The surface this antibody Fv covered on its target, a bacterial toxin, ran from a helix through a short acidic loop onto a largely hydrophobic strand, and across to another helix near the end of the chain. Every structure and outcome here came from prediction, and none from measurement.

Toxin sequence: MITYSWNKEKNLLLKKTRDISFEKIVMHIESGDLIDIIQHLNDKKYVNQKILIIDVNNYVYTVPCVINNNEWFFKTIMPNRQFIKKYLGDKNETR

Starting design: VH: EVQLVQSGAEVKKPGESLKISCKGSGYSSTFISIGWVRQMPGKGLEWMGIIFPSVGYTRYSPSFQGQVTISADKSITTAYLQWSSLKASDTAMYYCARRERRNGQGESILWGQGTLVTVSS VL: DIVMTQTPLSSPVTLGQPASISCRSSQSLVYFGGRNRLSWLQQRPGQPPRLLIYEASNRASGVPDRFSGSGAGTDFTLKISRVEAEDVGVYYCMQFLQLLITFGGGTKVEIK

Numbering is sequential along each chain. Antibody residues carry the label VH or VL, and unlabelled residues belong to the toxin.

## Step 1: CDR-H1 and CDR-L2

The series began with VH T30A and VL R59K. The threonine rested against Y87, while the arginine had no lasting contact with the toxin. The variant ranked about the same as the start, which was retained. Alanine only grazed D36 and Y87, and lysine stayed clear, suggesting that little depended on either original side chain.

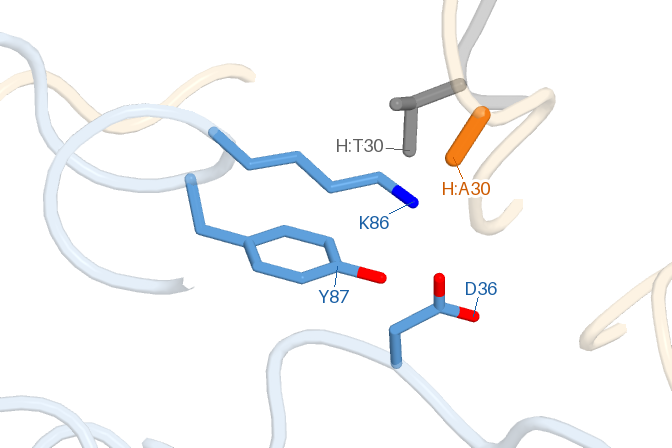
VH T30A, with the old side chain in gray, the new one in orange, and toxin residues D36, K86 and Y87 in blue. Only one of the repeated predictions is pictured each time, with dashes for its possible hydrogen bonds; the description keeps to bonds found in a majority of the models.

## Step 2: Neighbours in CDR-L3

VL F96K replaced a ring that brushed S31, and VL L97R a leucine whose backbone hydrogen-bonded to it. The ranking hardly moved, and neither change was kept. The arginine added a second bond to S31, while VH R99 and VH R101 lost theirs to G32, so gains and losses may have cancelled.

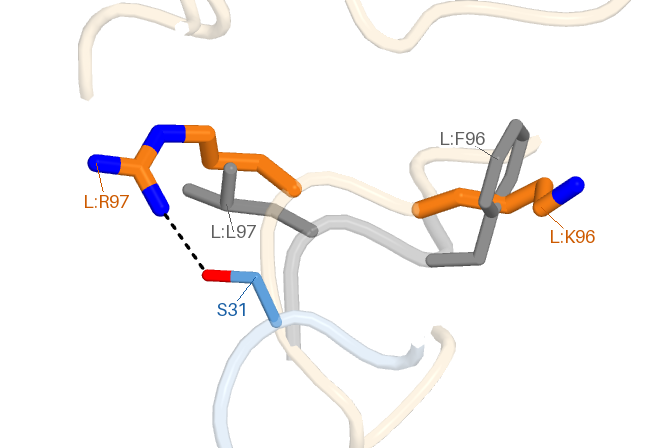
VL F96K and VL L97R beside toxin S31.

## Step 3: VH position 101

VH R101Y replaced an arginine that formed salt bridges with D33 and D55, bonded to the G32 backbone and lay against I35 and L88. It ranked level with the start and was set aside. Tyrosine retained only the I35 and L88 contacts. Why losing the salt bridges cost so little was unclear.

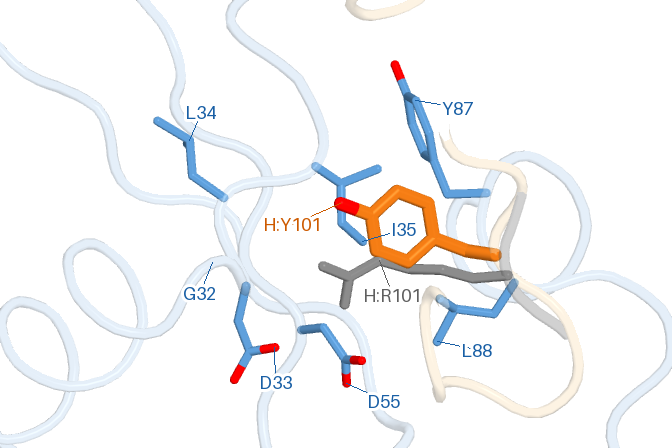
VH R101Y among toxin G32, D33, I35, D55 and L88.

## Step 4: A pair in CDR-H3

Next came VH R99Q and VH N103R. The old arginine bonded to the G32 backbone, and the asparagine touched L88, G89 and K91. This variant ranked far better and became the best design so far.

Glutamine scarcely reached G32, but VH R103 preserved a backbone bond with L88, lay against N58, I84, L88 and K91, and bonded to the N58 backbone. Arginine's long stem can cover hydrophobic surface while its tip finds polar partners. That plausibly helped, although neither change was tested alone.

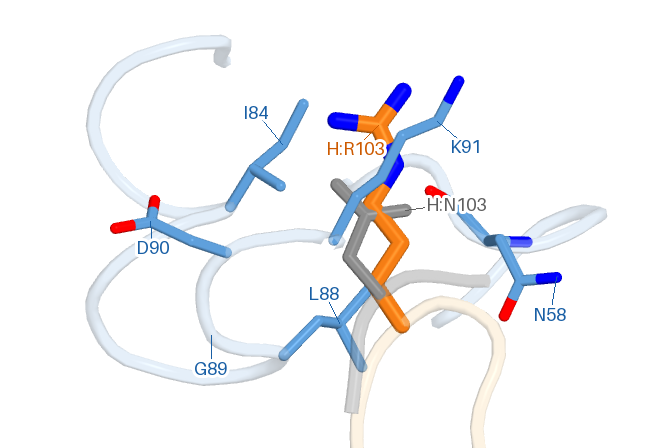
VH N103R with toxin N58, I84, L88, G89 and K91.

## Step 5: Two tyrosines

VH R101Y returned, now with VL Q98Y. The arginine engaged G32, D33, D55 and L88, and the glutamine bonded to E30 and the I2 backbone. Together they ranked worse than the best design so far and were dropped. VH Y101 touched just I35 and VL Y98 just E30. The lost polar contacts may have mattered, but this step could not show which ones.

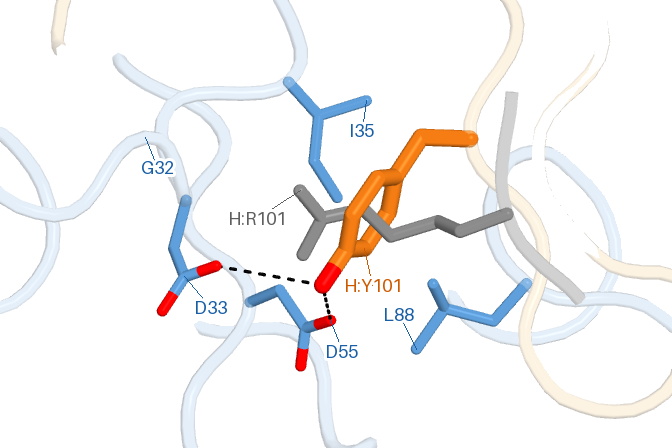
VH R101Y near toxin G32, D33, I35, D55 and L88.

## Step 6: CDR-H2 and CDR-L1

VH F52W enlarged a ring lying on L34, D36 and I37, while VL R35H replaced an arginine paired with D33. The result ranked worse and was discarded. Tryptophan added hydrogen bonds to the L34 and I35 backbones, but histidine lost touch with the toxin, and VH contacts with N58, I67 and N70 disappeared. Those losses perhaps outweighed the new bonds.

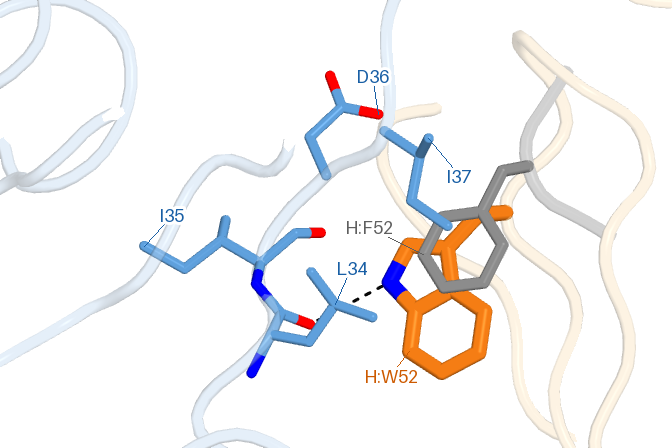
VH F52W against toxin L34, I35, D36 and I37.

## Step 7: A methyl and a hydroxyl

VH S54T altered a serine resting on I38, and VL F32Y a phenylalanine spanning K24, M27 and H28. The pair ranked far worse and was not kept. Threonine still met I38, but tyrosine held only M27, and the bridge from VL R35 to D33 broke. The hydroxyl may have suited that helix face poorly, though the branched threonine could also have contributed.

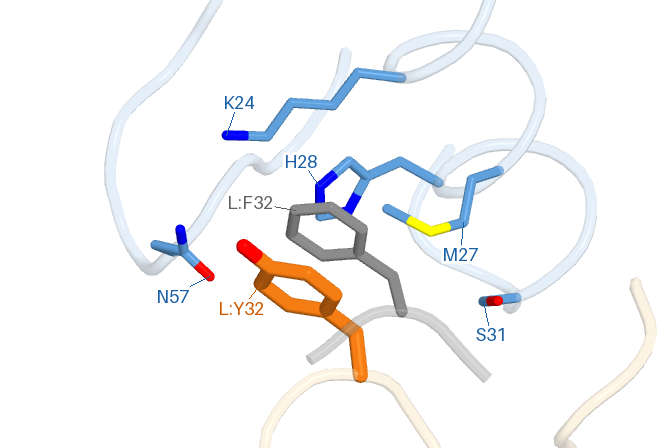
VL F32Y beside toxin K24, M27, H28 and S31.

## Step 8: CDR-L1 and CDR-L3

VL R35Y replaced the arginine bridging to D33, and VL F96T a ring that now sat on G32. This combination ranked worse, so the step 4 design stood. Neither new residue made a steady contact. Glycine leaves its backbone open to a flat ring, so losing that cover, the charge pair or both probably hurt.

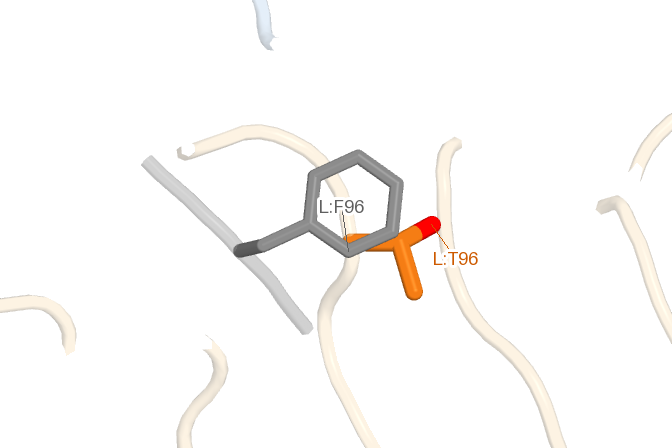
VL F96T, with the old binder laid onto the new pose and no toxin residue near enough to draw.

## Step 9: CDR-H2 and CDR-H3

VH V55W came with VH Q105G. The valine nestled among I37, I38, Q39 and K50, and the glutamine bonded to the E93 backbone. The variant ranked far worse and was abandoned. The antibody shifted, placing tryptophan on L34, I37 and W72, while glycine barely reached N58. Neighbouring CDR-H2 residues lost contacts too, suggesting that the large ring did not fit the valine's space, though glycine may also have loosened CDR-H3.

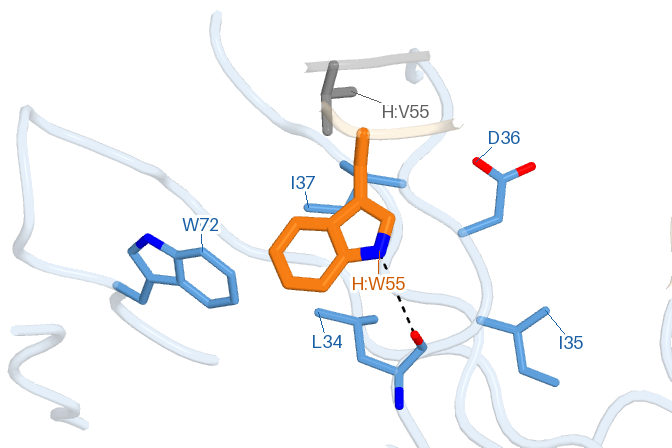
VH V55W with toxin L34, I37 and W72, the old binder laid onto the new pose.

## Step 10: VL position 98

VL Q98Y was then tried alone, replacing the glutamine that bonded to I2 and E30. It ranked better and was carried forward. The tyrosine lay against E30 and made a backbone-to-backbone hydrogen bond with it, while VL Y31 gained contacts with M27 and E30. The VL loops seemed to sit more snugly on the helix. In hindsight, VH R101Y, alone or in combination, was the likely liability in step 5.

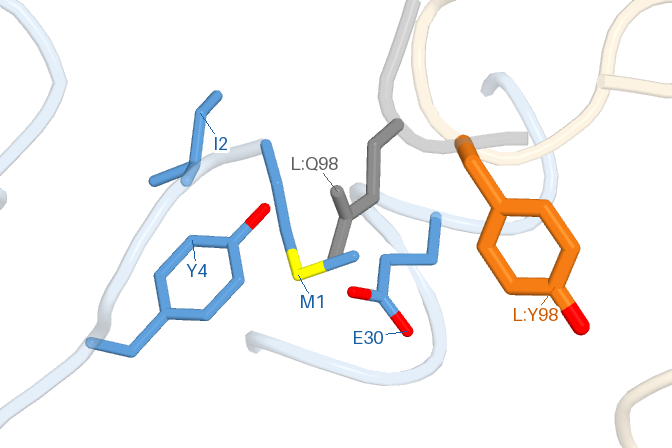
VL Q98Y near toxin M1, I2, Y4 and E30.

## Step 11: CDR-H2 and CDR-L3

VH V55L lengthened the valine among I37, I38, Q39 and K50, and VL F96Q replaced the ring on G32. These changes ranked far worse and were rejected. No reliable pose emerged, so there were no new contacts to interpret. Crowding at VH position 55 would fit step 9, but losing the ring would equally fit step 8.

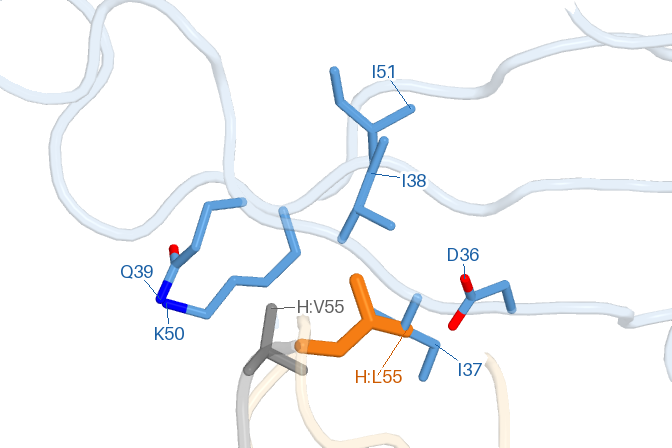
VH V55L laid onto the earlier design's pose, near toxin I37, I38, Q39 and K50.

## Step 12: CDR-H3 and CDR-L1

VH Q99R restored the starting arginine in place of a glutamine with no stable contact, and VL Y31T shortened a residue touching M27, E30 and S31. The pair ranked better, giving a new best design so far. Arginine regained its bond to the G32 backbone, threonine touched only S31, and VL R37 took over from VL R35 in bridging to D33. A better arrangement around the acidic loop was a plausible cause, with the credit undivided between the changes.

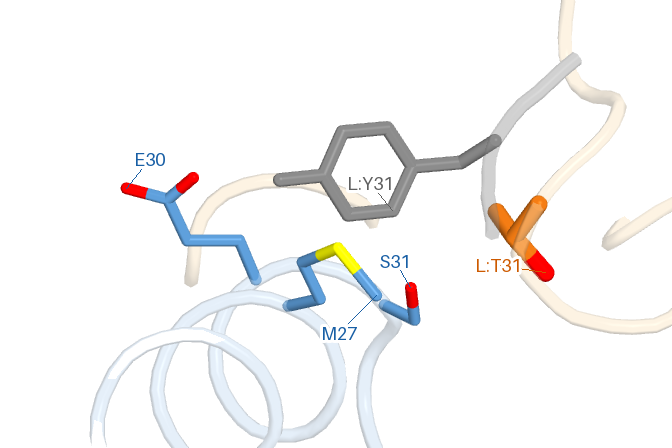
VL Y31T beside toxin M27, E30 and S31.

## Step 13: VL position 37

VL R37Y replaced that bridging arginine, which also touched S31 and bonded to its backbone. The design ranked worse, and arginine stayed. Tyrosine still met S31 and hydrogen-bonded to D33, and VL R35 resumed its salt bridge. A neutral bond apparently could not substitute for arginine's charge and backbone bond here.

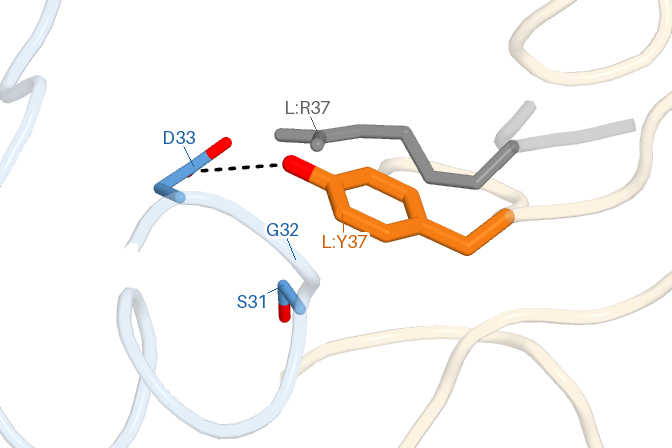
VL R37Y with toxin S31, G32 and D33.

## Step 14: VH position 57

VH Y57L replaced a tyrosine that covered I37, I67 and W72 and bonded to the N69 backbone. The ranking was essentially unchanged, so tyrosine was retained. Leucine kept only I67, which suggested that the ring's wider reach was dispensable.

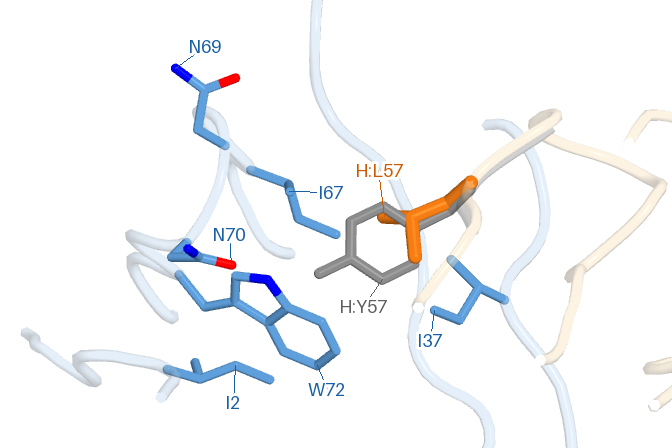
VH Y57L among toxin I37, I67, N69 and W72.

## Step 15: Two shorter side chains

VH Y57V replaced the same tyrosine, while VL R37K exchanged the arginine on S31 and D33. This version ranked worse and went no further. Valine touched only I37, and lysine merely skimmed S31 and D33. Given the previous two steps, lysine was the likelier cause, since it lacks arginine's broad hydrogen-bonding tip, but valine may also have been too small.

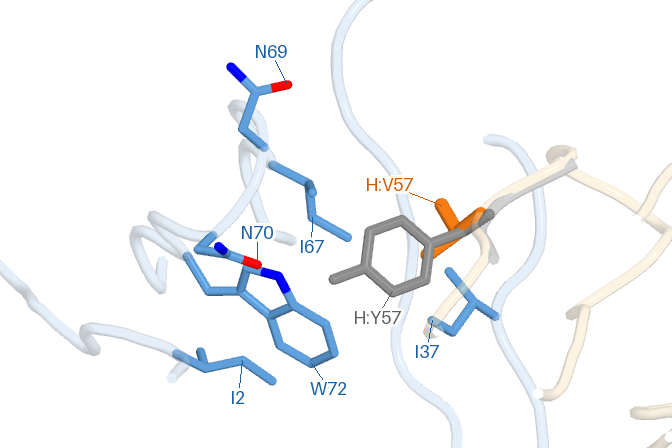
VH Y57V among toxin I37, I67, N69 and W72.

## Step 16: CDR-H3 and CDR-L3

VH R103S trimmed the arginine that engaged N58, I84, L88, G89 and K91, and VL L99Y enlarged a leucine resting on I29. The two ranked worse and were left behind. Serine kept only the backbone bond with L88, whereas tyrosine reached I2, I29 and L34 and bonded to the I29 backbone. Losing the arginine's packing was the simplest explanation, consistent with step 4 but again not isolated.

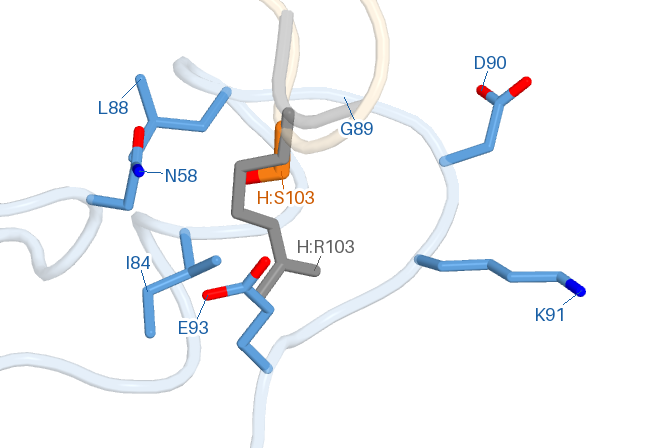
VH R103S with toxin N58, I84, L88, G89 and K91.

## Step 17: VL position 99

VL L99V shortened the leucine on I29 by one carbon. It ranked worse, so leucine remained. Valine made no lasting contact, and the D33 salt bridge passed from VL R37 to VL R35. The side chain was probably too short to reach the helix.

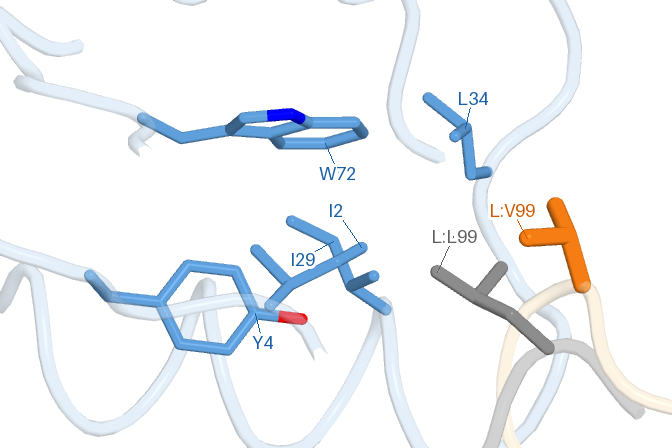
VL L99V near toxin I2, I29, L34 and W72.

## The resulting design

The best design overall came from step 12. It ranked far better than the start, had a confidently predicted interface, and differed by VH N103R, VL Y31T and VL Q98Y.

Its sequence: VH: EVQLVQSGAEVKKPGESLKISCKGSGYSSTFISIGWVRQMPGKGLEWMGIIFPSVGYTRYSPSFQGQVTISADKSITTAYLQWSSLKASDTAMYYCARRERRRGQGESILWGQGTLVTVSS VL: DIVMTQTPLSSPVTLGQPASISCRSSQSLVTFGGRNRLSWLQQRPGQPPRLLIYEASNRASGVPDRFSGSGAGTDFTLKISRVEAEDVGVYYCMQFLYLLITFGGGTKVEIK

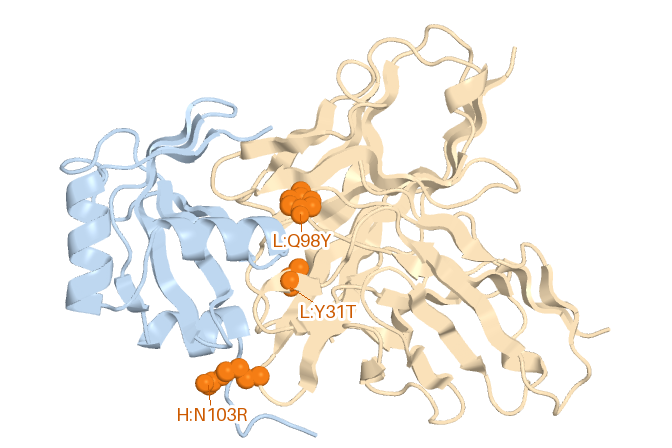
The whole complex, with the toxin in pale blue, the antibody in pale orange and the side chains that differ from the start as orange spheres.

So what did this toxin want from a binder? Around the acidic loop, the predictions favored arginines: most clearly VL R37 on S31 and D33, with VH R99 on G32 and VH R101 on D33 and D55, although the last was replaceable in the starting design. They also favored the long VH R103 across I84 and L88. Along the first helix, the preferred residues were VL Y98 on E30 and VL L99 on I29 and, on evidence from paired changes, a small VL T31 and phenylalanines at VL positions 32 and 96. On the hydrophobic strand, the best design kept VH F52 and the compact VH S54 and VH V55, while VH position 57 accepted tyrosine or leucine.

The predictions argued against replacing VL R37 or shortening VL L99. Less certainly, because those changes always came in pairs, they also disfavored trimming VH R103, adding a hydroxyl to VL F32, or adding bulk at VH positions 52, 54 and 55.